Interviewer: How does a small protein grip a site where methionine and tyrosine side chains lie among charged groups, many of them positive? The target is the SWIB/MDM2 domain of the uncharacterized Arabidopsis thaliana protein At5g08430, and the binder is a helical 64-residue minibinder.

Target: RFEFVGWGSRQLIEFLHSLGKDTSEMISRYDVSDTIAKYISKEGLLDPSNKKKVVCDKRLVLLFGTRTIFRMKVYDLLEKHYKE

Starting binder: HVFILIKILIKILRKLYEKYASEPLYNLVQFLYHLRDKAKEEGIPEEETIKIIIKQIKEFLKKV

Predicted structure:
């Protein structure tokens, strides 16, 4: 079970802070997902042999707790990081 | 209802992405997530939402 810092889990808020995002107000789920998708692209984290997989760097491992995730699962993986 | 349609489309397209992994297909799925959330928040009429979906699918098919 996650600790929440306002509208998001500690891990999510810290990830967004590390990217310079202002989290003082709620960010839409789409915008959070888009931010992470752009981060994955910018940092070149897609597996070059299997573009459906993301090889998580240190920041994404801190957020998602695993080294490899499916690119299409990011939106679903974020669901537990939003406060109801 | 249109939200059920969007949910089914996302499920189908995610399965297709597992096989083809194309960037246009990824972008279509991301758009459908966005449209679902926007339509829910703003109360976009069902007919208008369907027109938007059809337009995006047509644009996607041009890239196949």

Designer: It has to cover the greasy surfaces while accommodating the charges. All structures and outcomes here are computed rather than measured, so real binding may differ.

Interviewer: Binder Val29, in helix 2, rests against target Met72. Does V29I make a better or a worse binder?

Designer: A worse one, by prediction. No reliable bound arrangement emerges, so the cause is uncertain, though the extra methyl group may crowd Met72.

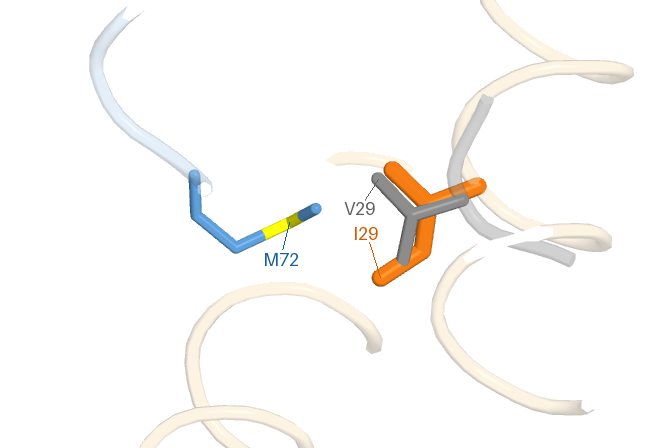
V29I beside target Met72, with the old side chain gray, the new one orange and target residues blue. The close-ups each come from a single predicted structure, whose polar contacts are dashed; the description keeps to bonds found in a majority of the models.

Interviewer: Binder Glu23, also in helix 2, forms a salt bridge with target Arg71. Does E23Q gain affinity?

Designer: No, predicted affinity falls, and the binder's placement becomes uncertain. Glutamine is similar in size but neutral, which suggests that the charge matters.

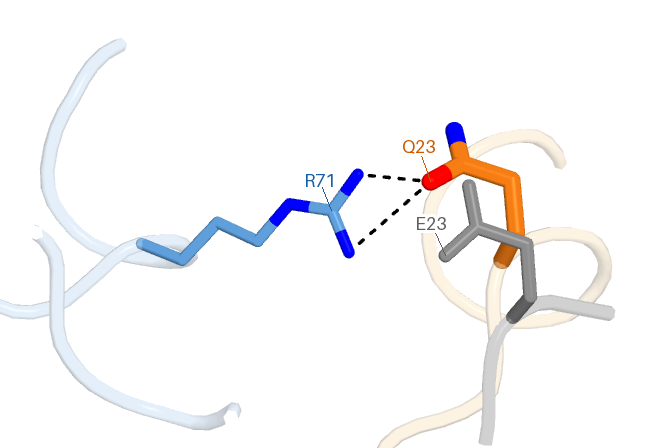
E23Q beside target Arg71.

Interviewer: Along that helix, Tyr26 touches target Arg71 and Met72, and His34 touches target Tyr30. Is Y26F/H34Q an upgrade?

Designer: No, it's a predicted sideways move. Both new residues keep those partners, so neither the hydroxyl nor the imidazole seems essential. Added contacts with target Lys51, Lys52 and Lys73 bring no evident benefit.

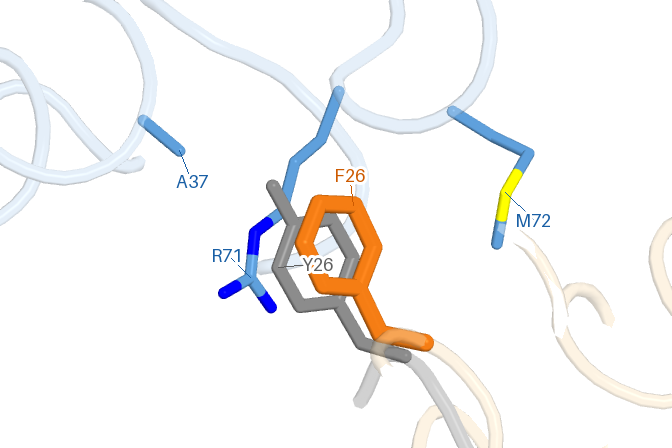
Y26F with target Ala37, Arg71 and Met72.

Interviewer: In binder helix 1, the backbone of Glu18 hydrogen-bonds to target Lys52. Is E18Q bad news?

Designer: Neither good nor bad, as modelled. Gln18 keeps the bond, as suits a backbone interaction, and also leans on Lys52, while binder Arg14 loses touch with target Met72. The starting design remains our baseline.

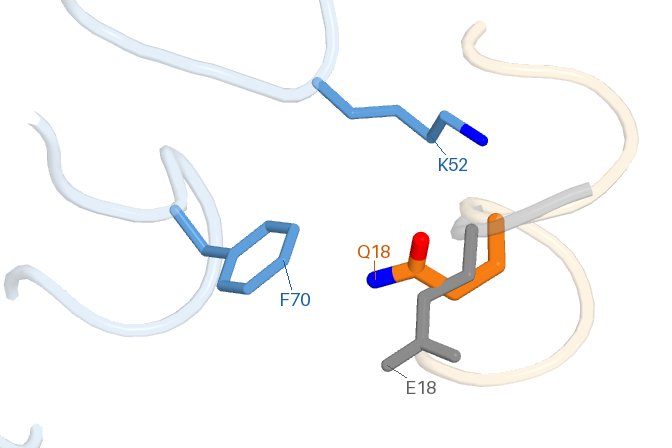
E18Q with target Lys52 and Phe70.

Interviewer: Binder His34 lies against target Tyr30, while Ile52, in helix 3, has no lasting target contact. Is H34K/I52M better or worse?

Designer: Slightly better in the prediction, and it becomes the baseline. Lys34 still meets Tyr30, plausibly through its hydrocarbon stem, and Met52 finds no steady partner. The contacts don't reveal which change helps.

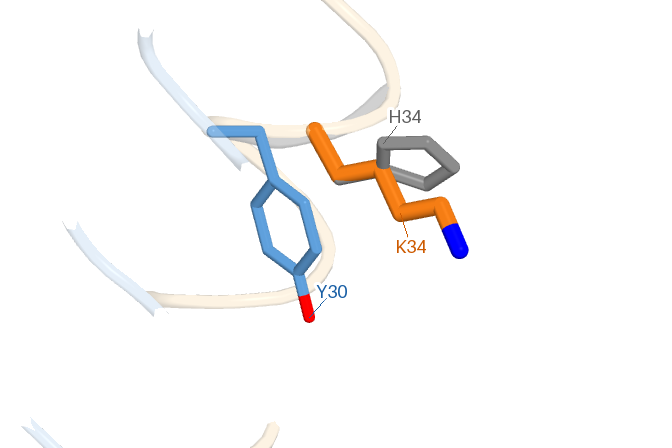
H34K beside target Tyr30.

Interviewer: Does Y26F alone, at the binder ring touching target Arg71 and Met72, raise this baseline's affinity?

Designer: No, computed affinity is about unchanged, so Tyr26 stays. Phe26 keeps both partners and reaches target Ala37, while hydrogen bonds shift elsewhere. The ring appears to do the work.

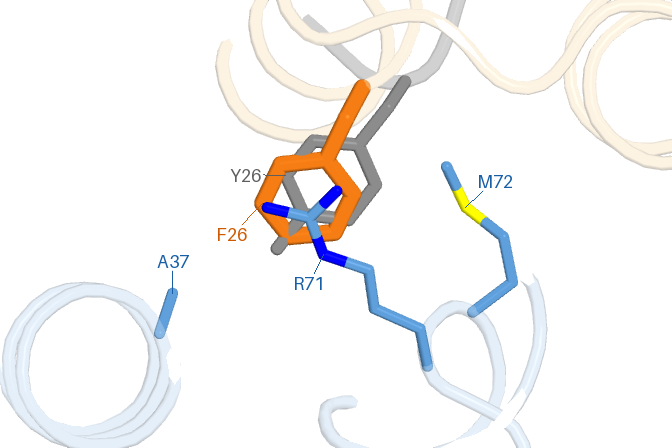
Y26F among target Ala37, Arg71 and Met72.

Interviewer: Binder Arg14, in helix 1, touches target Met72 and pairs with Asp76, close to the target's positive Lys73. Binder Glu23 pairs with target Arg71. Is R14Y/E23Y an upgrade?

Designer: No, it's a large predicted downgrade, with no dependable complex. Removing both salt bridges is a likely cause, but this candidate can't divide the blame.

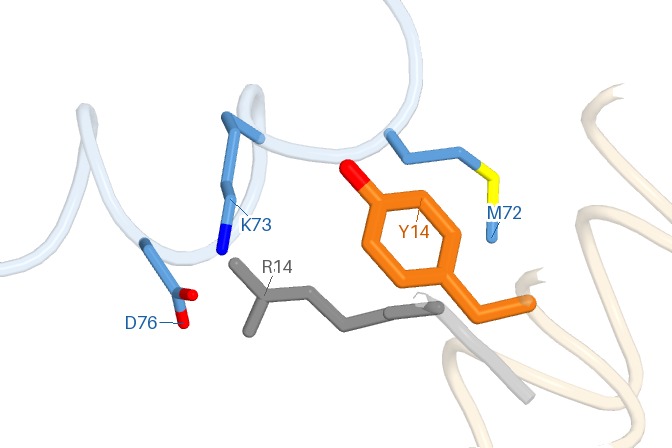
R14Y with target Met72, Lys73 and Asp76.

Interviewer: Binder Lys34 sits on target Tyr30. Is reverting it with K34H bad news?

Designer: The prediction is neutral, and the baseline keeps Lys34. Histidine touches Tyr30 too, while binder Arg36 trades a hydrogen bond to target Tyr75 for a salt bridge with target Glu79. The earlier slight gain is therefore hard to credit to lysine.

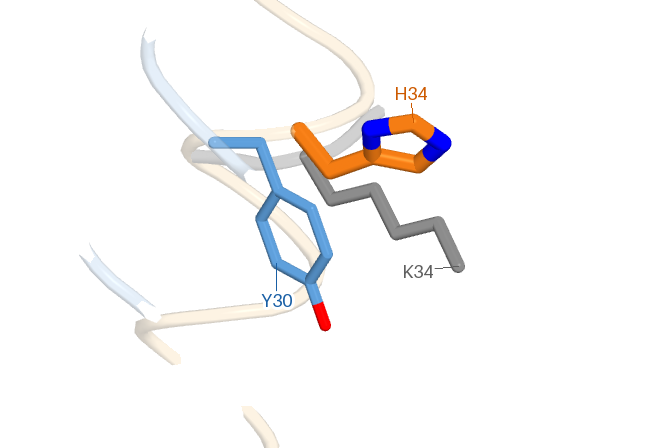
K34H beside target Tyr30.

Interviewer: E23W replaces the binder's salt bridge partner for target Arg71. Better binder or worse?

Designer: Far worse, as computed, with no trustworthy placement. Tryptophan, like glutamine, removes the charge, and its bulk may add a problem of fit.

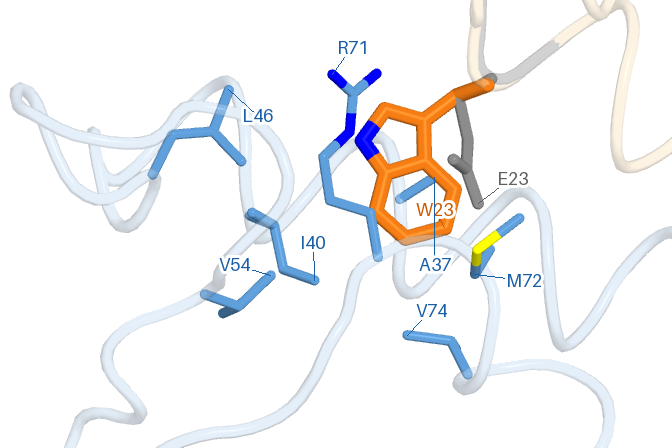
E23W, with the old binder laid onto the new pose, near target residues including Ala37, Arg71 and Met72.

Interviewer: Binder Arg36, in helix 2, hydrogen-bonds to target Tyr75. Does R36E gain affinity?

Designer: Yes, predicted affinity improves, and this candidate becomes the baseline. Glu36 has no persistent target partner, so direct contacts don't explain it. Swapping positive for negative may suit a site rich in lysine and arginine.

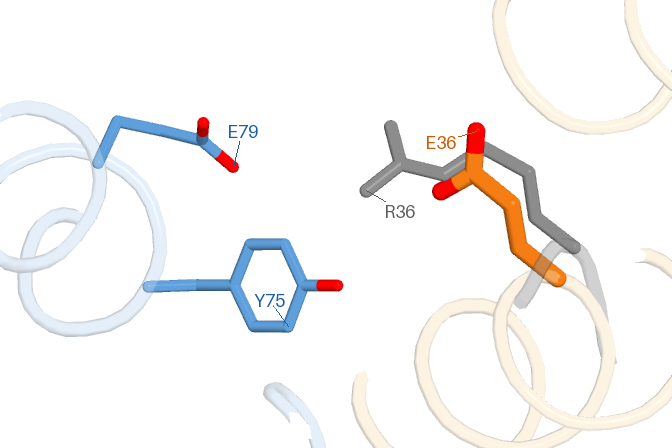
R36E with target Tyr75 and Glu79.

Interviewer: Binder Arg14 sits by target Met72, Lys73 and Asp76, while Gln56, in helix 3, has no regular target contact. Is R14K/Q56E an upgrade?

Designer: Yes, a large predicted upgrade, and both changes carry forward. Lys14 keeps arginine's contacts, Glu56 makes no steady ones, and binder Asp37 gains a hydrogen bond to target Ser28. Lysine might fit better, or the added negative charge might help, but neither change is isolated.

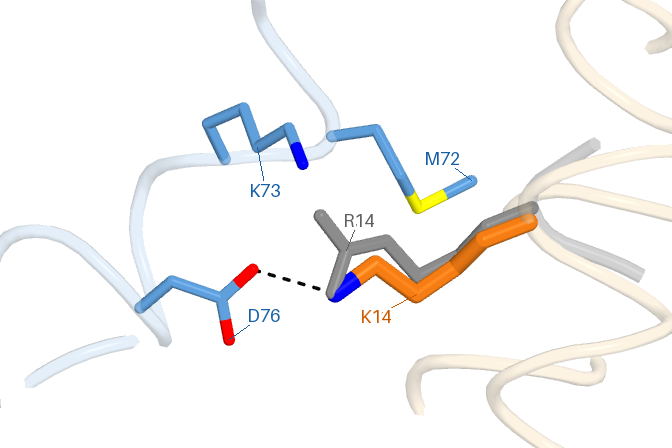
R14K with target Met72, Lys73 and Asp76.

Interviewer: Binder Lys14 now pairs with target Asp76, beside target Lys73. Is reversing its charge with K14E bad news?

Designer: Yes, it's bad news for predicted binding. Glu14 still touches target Met72 and now pairs with Lys73, but faces the negative Asp76. Binder Asp37 also loses its bond to target Ser28. Here the exchange seems to cost more than it returns.

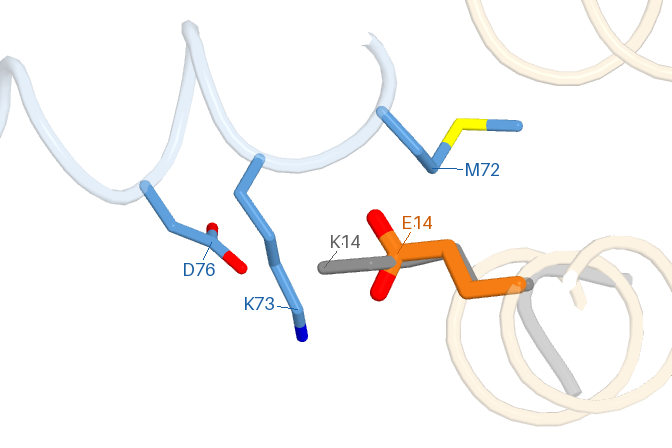
K14E with target Met72, Lys73 and Asp76.

Interviewer: With binder Lys14 touching target Met72 and Asp76, and binder Lys34 on target Tyr30, is K14Y/K34I better or worse?

Designer: It's expected to be far worse, and no convincing complex appears. Both candidates with Tyr14 fare badly, which casts suspicion on it, but each carries a second change.

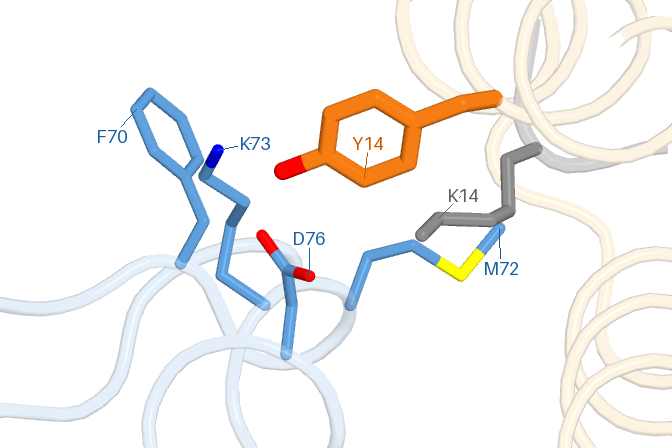
K14Y with target Phe70, Met72, Lys73 and Asp76.

Interviewer: Ala21, in a binder loop, touches target Lys52 and hydrogen-bonds through its backbone to target Lys51. Does K14E/A21G, which also replaces the lysine paired with target Asp76, gain affinity?

Designer: No, modelled affinity is about the same, and the baseline stands. Glu14 behaves as before, the Ser28 bond is again lost, and Gly21 only grazes Lys52. However, binder Lys11 and Tyr33 now engage Asp76. Glycine may allow an adjustment that offsets the cost of K14E.

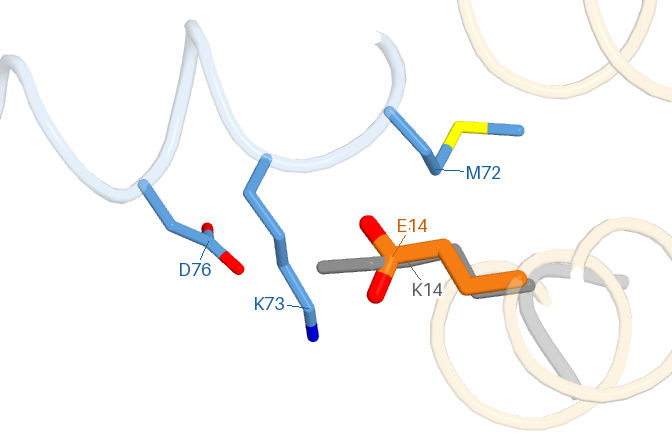
K14E near target Met72, Lys73 and Asp76.

Interviewer: Is A21E, at that same alanine against target Lys51 and Lys52, an upgrade?

Designer: No, it's a slight predicted downgrade. Glu21 forms a salt bridge with Lys52, but the binder's backbone bonds to both lysines disappear, as does its bond to target Ser28. Those losses may outweigh an added charge pair.

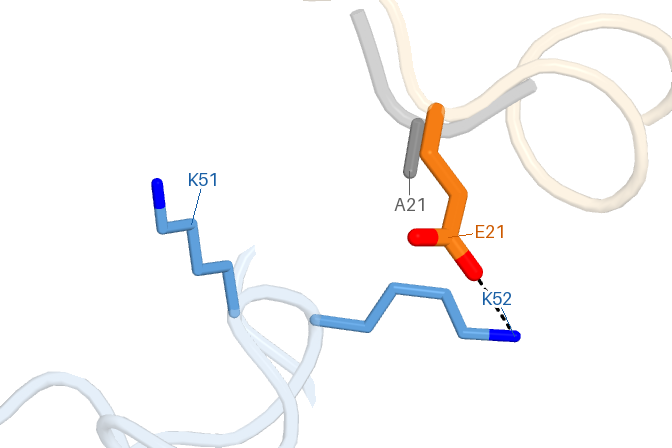
A21E with target Lys51 and Lys52.

Interviewer: His1, at the binder's amino terminus, has no stable target contact. Is H1S bad news?

Designer: No, the prediction is good news, and the change is kept. Ser1 has no stable contact either, so the interface offers no explanation.

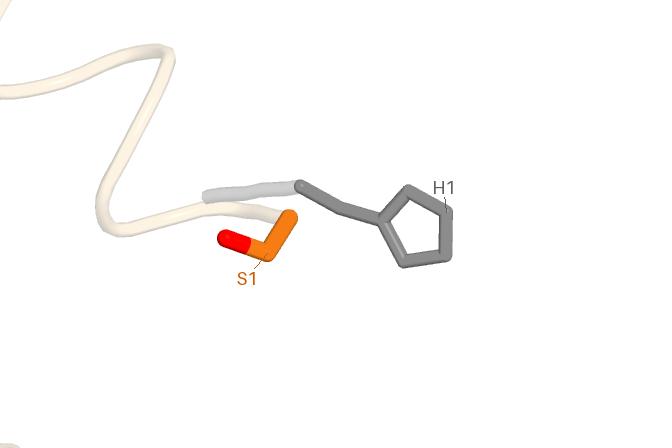
H1S, with no target residue close enough to be drawn.

Interviewer: Which design comes out best overall?

Designer: The one carrying H1S/R14K/H34K/R36E/I52M/Q56E. It is predicted to bind far better than the start, with a confidently modelled interface.

Final binder: SVFILIKILIKILKKLYEKYASEPLYNLVQFLYKLEDKAKEEGIPEEETIKMIIKEIKEFLKKV

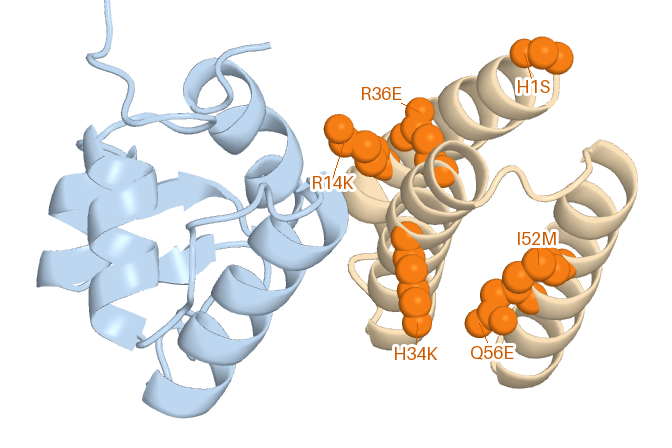
The final complex, with the target pale blue, the binder pale orange and side chains that differ from the start as orange spheres.

Interviewer: What does this target want from a binder?

Designer: The predictions favor surrounding target Met72 with binder Lys14, Tyr17, an aromatic ring at 26 and a compact valine at 29. They favor an acid at binder position 23 for target Arg71, and lysine at 14 for target Asp76, although glutamate there is tolerated alongside Gly21.

Around that center, binder Tyr33 covers target Tyr75, and position 34 meets target Tyr30 with lysine, histidine or apparently glutamine. Binder Asp37 hydrogen-bonds to target Ser28 and the backbone of Arg29 and Tyr30. The binder's backbone at 18 and 21 holds target Lys52 and Lys51, with alanine preferred to glutamate at 21. Outside the steady contacts, Ser1 and Glu36 are favored.

The predictions argue against neutral or bulky replacements for Glu23, isoleucine at 29 and, less certainly, tyrosine at 14. They also caution against gaining a salt bridge at the expense of existing hydrogen bonds.